# Fitting an antibody to a GIY-YIG domain-containing protein

How can an antibody grip a surface where charged and oily side chains lie side by side? Covering hydrophobic groups is usually favorable, but stripping water from a charge is costly unless a partner takes its place. The site on our target, a GIY-YIG domain-containing protein from Oscillatoriales, poses this problem.

Target sequence: MSMPQKMTDANLRSIPSGLSGIYAIYHDFDGEIDTAYVGRAKGTPGSCIKTRLQKHFSGKDKQRIGTVISSHQDDFFFSYEVIESYEKLKRIEKSEIFKILPAGNVQRNFKIEDLGIE

Starting antibody Fv: VH: EVQLQQSGPGLVKPSQTLSLTCAISGDSVKKRRYAWNWIRQSPSRGLEWLGRTSSFPRGANDYAVSVKSRITINPDTSKNQFSLQLNSVTPEDTAVYYCARGRLKLELGYLFQRLDVWGQGTMVTVSS VL: QAVVTQPASVSGSPGQSITISCTGTSSDIGEDNYVSWYQQHPGKAPKLIIYEVSKRPSGISYRFSGSKSGNTASLTISGLQAEDEANYYCSSSYGPHSFGGGTKVTVL

The two are predicted to dock like this:
């Protein structure tokens, strides 16, 4: 997974188009990090890492997480991992690792203070 | 140590407004991690969640459908407390009222809550 | 409003294990929803004893354990003691809370 970045329009625009893989969205509750959402992207123009994160950020994803993010954009962060194999993406989703992977790995690997924010 | 201290009258006449206050010590009403809940309990209904106020999501006051038309829950950041107002009470509103801190958790796009600190309870009787 | 169902009462002798069930629909208890358990002694406020199905807050005895299978959550009290005599409430944790009707535990 990439180093977490603040979920801003500028940071999301900086993501290369067309990337396939997994992404995670985090929320900072007063210095305590929750893994708010985990998603995947196929790498098509309508379903790449950049586009999916931008839809969540704007609330256009028609999901609960998009509604929450669009109301409180300043407290959210994201990371992603590029996975070019469609078969690997399907296996990750089916293995239930998808449900636990970002919580176990990302929460161990960063604090909000480590991002230089504040 | 976080503590919740309730105050307010124990007797309210029918058709009037029930008003209770919950003072918070050892924590802050404006923290985004927490929601601030009111629950009541009667022999006939058991525990009944009434509603909550929270800083996250912003402006989210959630009320139980059964009381939504009559209830207001407000934070007071200057006094570090939150209140319950229940309008147009009847004898069916007679209960022990509790305030409670709810620890929020955002996971898989869902916002979960657990009620980890409770006030001492206030017996409110609605009677002429 | 979500409805979760508990038995009205359960009894056991000191030292025994008892289990309290909490049953709902798949939307109330199912795979994606967490369950909490609250203990209430007479005249006292409820106390959180289990959250996220099986986790204990600090200071809660390991004699209390929680689990979930399908649409049923369970609270188990092992090594039953006199102070365990209380009412026990389950609650779904998603969205507005919904409490079960409560289970009175009697220690014989």

Binder residues are labeled VH or VL, and numbering is sequential along each chain rather than by an antibody scheme. All structures and outcomes here come from a predictive model, not from measurement, and real binding may differ.

## VH R33G+F56Y+Y110F

VH R33, in CDR-H1, rests on target F29 and forms salt bridges with E32 and D34. VH F56, in CDR-H2, sits against target H27, F29, V68, H72 and F76, while VH Y110, in CDR-H3, grazes target R64. Does the variant gain or lose affinity?

It is predicted to lose a great deal, so the starting design stays. No reliable pose emerges. Glycine cannot replace arginine's salt bridges, a plausible cause, though the other changes may contribute.

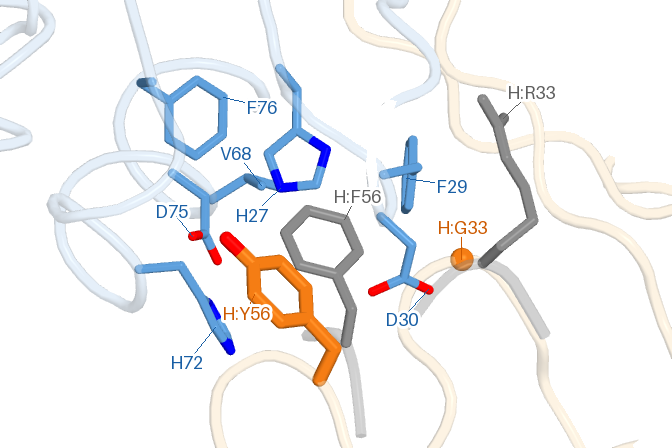
VH F56Y and R33G laid onto the earlier pose near target H27, F29 and H72, with old side chains gray, new ones orange and target residues blue. Dashes in these pictures mark polar contacts in a single prediction; the text follows the consensus of the predictions, so the two can differ.

## VH K31S+R33K+A60G

VH K31 brushes target D30, VH R33 pairs with target E32 and D34, and VH A60 has no stable contact. Would these changes mature affinity?

No, predicted affinity erodes sharply, and they are dropped. The model cannot place this variant with confidence. Lysine keeps the charge at VH 33 but may bridge two carboxylates less well than arginine's broad tip. Removing the charge at VH 31 could also matter.

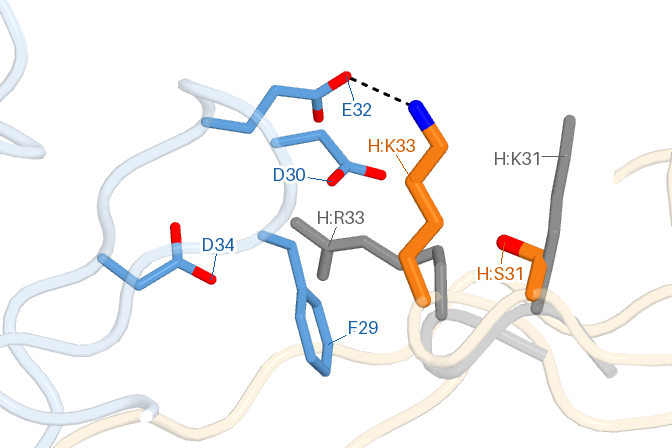
VH R33K and K31S beside target F29, D30, E32 and D34.

## VH F56Y+L108D+Q113E

VH F56 lies among the target's rings. In CDR-H3, VH L108 makes a backbone-to-backbone hydrogen bond with target A36, and VH Q113 has no regular partner. Would the variant bind more weakly or more strongly?

More strongly, the model predicts, making it the best design so far. VH Y56 stays against target H27 and F29 and adds a hydrogen bond to H27. VH D108 keeps the backbone bond and gains a salt bridge with target K99. Either addition may offset the loss of VH R58's backbone hydrogen bond to target H72. VH E113 remains unengaged.

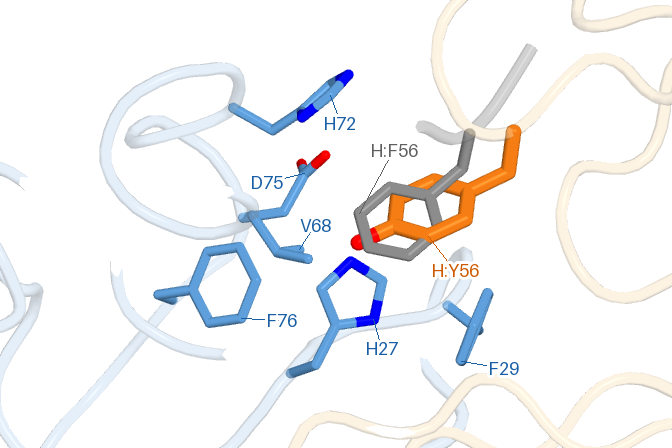
VH F56Y among target H27, F29, V68, H72 and F76.

## VH L106D+Y110M and VL Y94W

VH L106, in CDR-H3, nestles against target H27, F29, A36 and F76. VH Y110 and VL Y94, in CDR-L3, both lean on target R64 and hydrogen-bond to it. Would the variant bind any differently?

Yes, it is expected to bind far more weakly and is set aside. Its pose is uncertain. Burying aspartate in a largely hydrophobic pocket is probably costly, though both tyrosine hydroxyls also disappear.

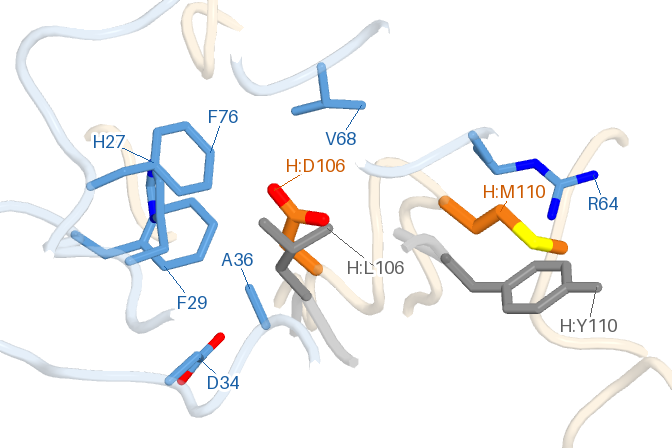
VH L106D and Y110M laid onto the earlier pose near target H27, F29, A36, R64 and F76.

## VH S55A+E107L and VL Y34F

VH E107 only skims target T35, A36 and K99. Neither VH S55 nor VL Y34, in CDR-L1, touches the target consistently. Should these changes go into an affinity-maturation round?

Yes, they boost predicted binding and are carried forward. VH L107 settles against target F98, while the other two positions remain unengaged. Leucine on an aromatic ring is a plausible source of the gain, which comes despite lost backbone hydrogen bonds from VH R32, L106 and G109.

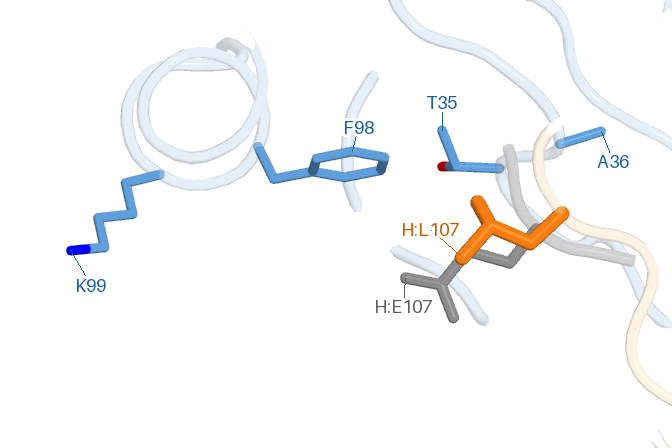
VH E107L near target T35, A36, F98 and K99.

## VH R58K+A60K and VL G95D

In the best design so far, VH R58 and A60 in CDR-H2 and VL G95 in CDR-L3 all lack lasting target contacts. Does changing them gain or lose affinity?

The variant gains predicted affinity and becomes the best design so far. None of the new residues holds a steady contact either, so their contacts do not explain the result.

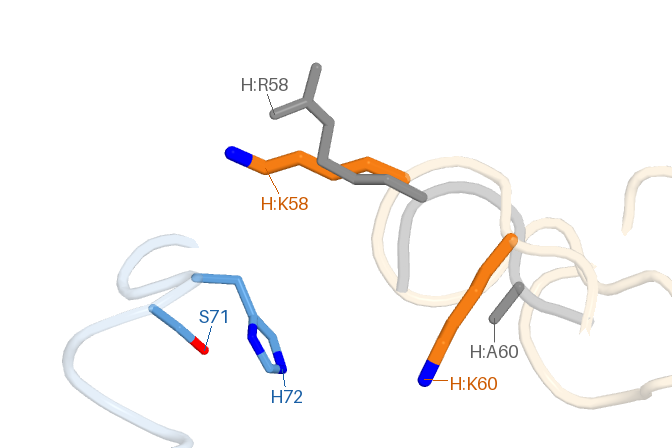
VH R58K and A60K with target S71 and H72.

## VH R32Y+R33N+P57L

VH R32 forms salt bridges with target D30 and D75, as VH R33 does with target E32 and D34. VH P57 rests on target H72. Would this variant count as affinity-maturing?

No, computed affinity falls steeply, and it is discarded. The model finds no dependable pose. Losing two positive charges opposite four acidic residues is the likeliest reason, though replacing proline may also reshape CDR-H2.

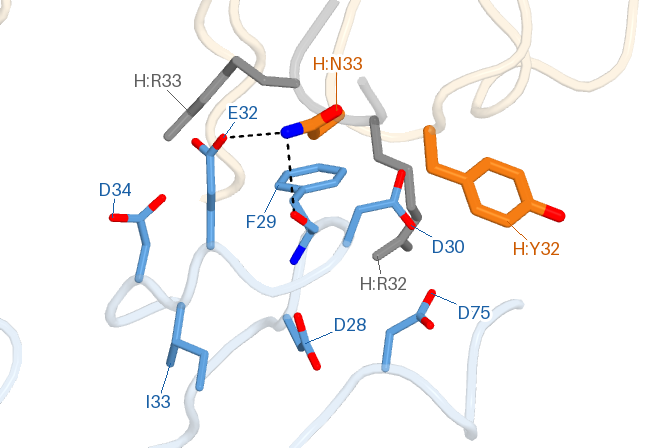
VH R32Y and R33N facing target D30, E32, D34 and D75.

## VH Y56I+L104M+G109L

VH Y56 now hydrogen-bonds to target H27 and H72. VH L104 lies on target F29, and VH G109 has a backbone hydrogen bond to target R64. Would binding be weaker or stronger?

Much weaker, by prediction, so the changes are not kept. VH I56 retains the packing but not the hydrogen bonds, and VH M104 hardly reaches target F29. VH L109 bonds to the backbone of target A36 and presses on Y37, Q63, R64 and I65. These added contacts apparently cannot make up for the losses.

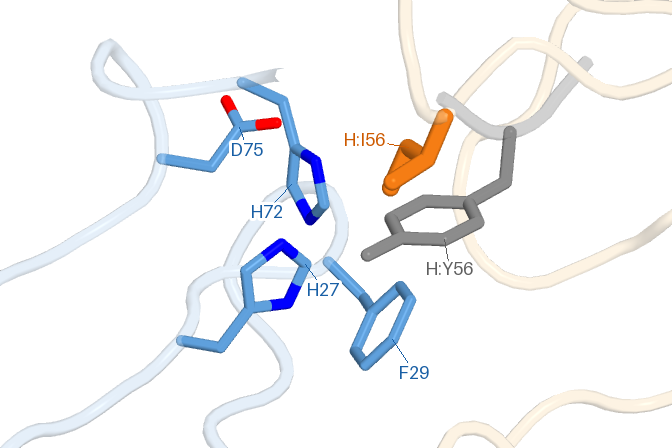
VH Y56I beside target H27, F29, H72 and D75.

## VH L106D+L107I+G109N

VH L106 sits against target H27, A36, V68 and F76, VH L107 touches target A36 and F98, and VH G109 bonds to target R64. Would these changes make any difference to binding?

Yes, modelled binding is far weaker, and the best design so far stands. No trustworthy pose results. Both variants carrying VH L106D fare this way, suggesting that the pocket resists charge, although neither tests that change alone.

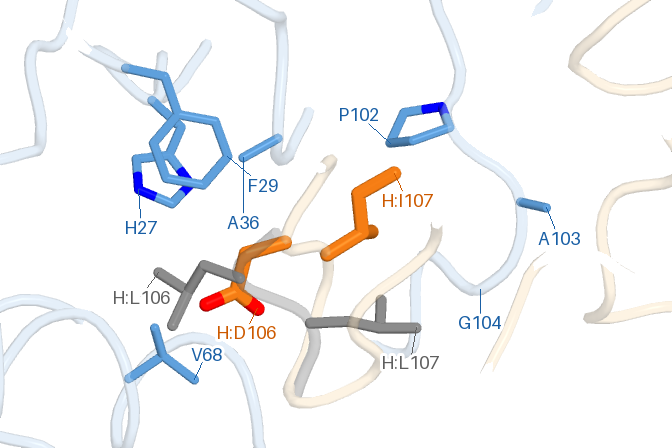
VH L106D and L107I near target H27, F29, A36 and V68.

## VH Y56F+D108W+Y110W

VH Y56 hydrogen-bonds to two target histidines, VH D108 pairs with the backbone of target A36, and VH Y110 lies along target R64. Do these changes belong in a maturation round?

No, they undermine predicted binding. The pose shifts. VH W108 keeps the backbone bond and meets target Y37, V38, L101 and F110. VH W110 stays on target R64, reaches A103 and hydrogen-bonds to the backbone of L101. VH F56 still packs but loses its hydrogen bonds. That loss, or the shift, may outweigh the extra packing.

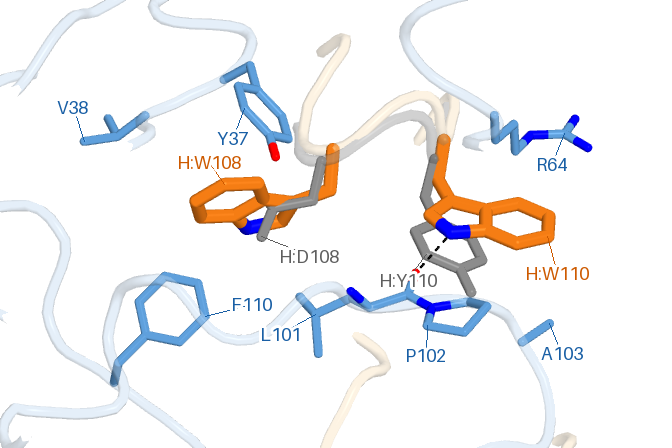
VH D108W and Y110W near target Y37, V38, R64 and L101, with the old binder laid onto the new pose.

## VH Y56G+L106A and VL Y94F

VH Y56 covers target H27, F29 and H72, VH L106 reaches target H27, A36, V68 and F76, and VL Y94 now only brushes target R64. Is affinity gained or lost?

A large loss is predicted, and the variant is dropped. VH G56 merely grazes target D75, and VL F94 has no steady partner. VH A106 still touches target H27 and A36 but falls short of V68 and F76. Shrinking two central side chains probably leaves this patch poorly filled.

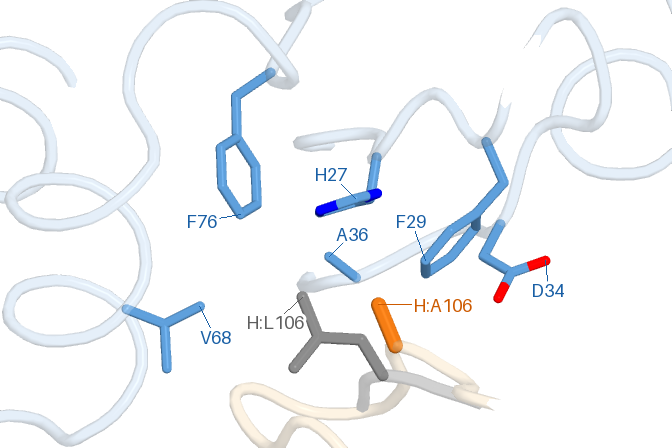
VH L106A among target H27, F29, A36, V68 and F76.

## VH R103L+L104I+D108N

In CDR-H3, VH R103 forms a salt bridge with target E32, VH L104 touches target F29, and VH D108 bonds to target A36. Would this variant mature affinity?

No, expected affinity erodes badly, so it is passed over. The pose shifts and VH L103 loses touch with the target. VH I104 still meets target F29, and VH N108 keeps its backbone bond while adding contact with target P102. The missing salt bridge is the clearest suspect.

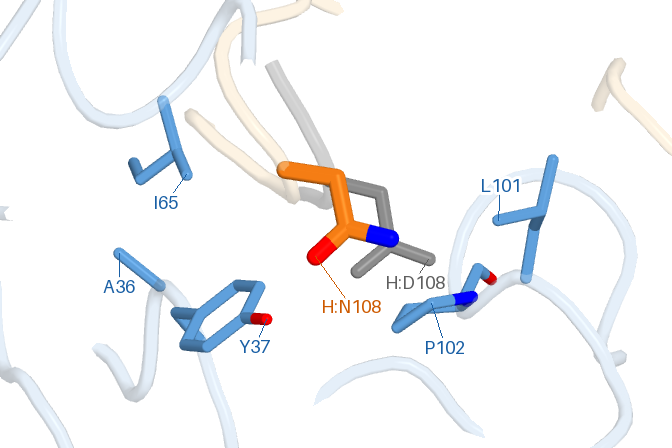
VH D108N near target A36, Y37 and P102, with the old binder laid onto the new pose.

## VH L104E+L106V and VL Y94I

VH L104 rests on target F29, VH L106 occupies the pocket by target V68 and F76, and VL Y94 skims target R64. Would the variant hold on more weakly or more strongly?

Far more weakly, the model suggests, and it is not kept. With no convincing pose, the reasons are tentative: glutamate is a poor partner for a phenyl face, and valine may be too short for the pocket.

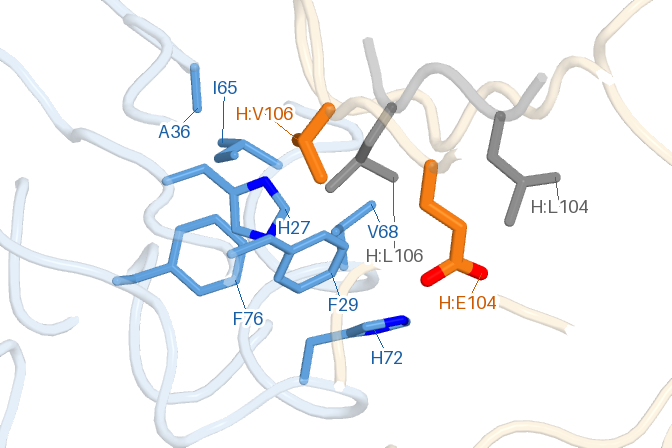
VH L106V and L104E near target H27, F29, A36, V68 and F76.

## VH L107F+D108E+Y110L

VH L107 contacts target A36 and F98, VH D108 bonds to target A36, and VH Y110 leans on target R64. Should these changes join a maturation round?

No, they weaken predicted binding. VH F107 keeps target A36 but loses F98. VH E108 retains its backbone bond, touches target Y37 and gains a backbone hydrogen bond to R64, while VH G109 loses its own. VH L110 still meets target R64. Losing target F98 may be the main cost.

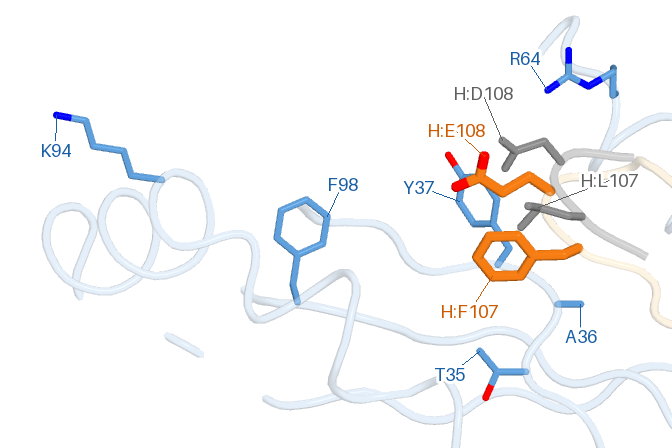
VH D108E and L107F near target A36, Y37, R64 and F98.

## What this target wants from a binder

The best design overall carries VH S55A+F56Y+R58K+A60K+E107L+L108D+Q113E and VL Y34F+G95D, and is predicted to bind far better than the starting design.

Its sequence: VH: EVQLQQSGPGLVKPSQTLSLTCAISGDSVKKRRYAWNWIRQSPSRGLEWLGRTSAYPKGKNDYAVSVKSRITINPDTSKNQFSLQLNSVTPEDTAVYYCARGRLKLLDGYLFERLDVWGQGTMVTVSS VL: QAVVTQPASVSGSPGQSITISCTGTSSDIGEDNFVSWYQQHPGKAPKLIIYEVSKRPSGISYRFSGSKSGNTASLTISGLQAEDEANYYCSSSYDPHSFGGGTKVTVL

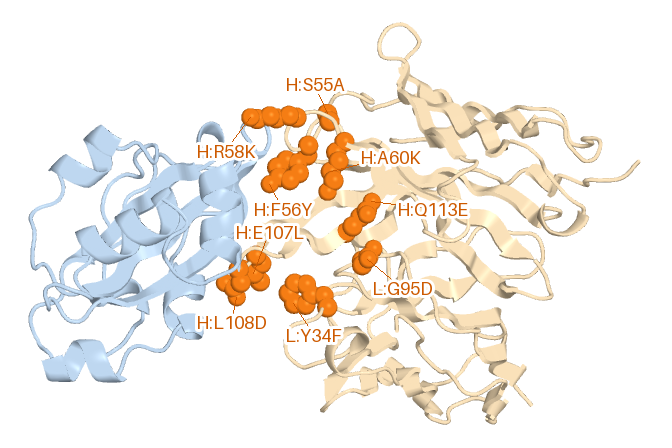
The whole final complex, with the target pale blue, the binder pale orange and side chains that differ from the start as orange spheres.

VH carries the confidently modelled interface. Because changes always come in groups, the preferences of single positions are inferences.

The predictions favor arginines at VH 32, 33 and 103, opposite the target's acidic D30, E32, D34 and D75. They favor tyrosine at VH 56, where it both packs and hydrogen-bonds with target H27 and H72, with VH P57 alongside. Leucines suit the hydrophobic patches: VH 104 on target F29, VH 106 by target V68 and F76, and VH 107 on target F98. VH D108 pairs with the backbone of target A36, while VH G109 and Y110 hold target R64.

The predictions disfavor removing those arginines, putting acids at VH 104 or 106, shrinking VH 56 or 106, and adding bulk at VH 108 to 110 simply to make more contacts.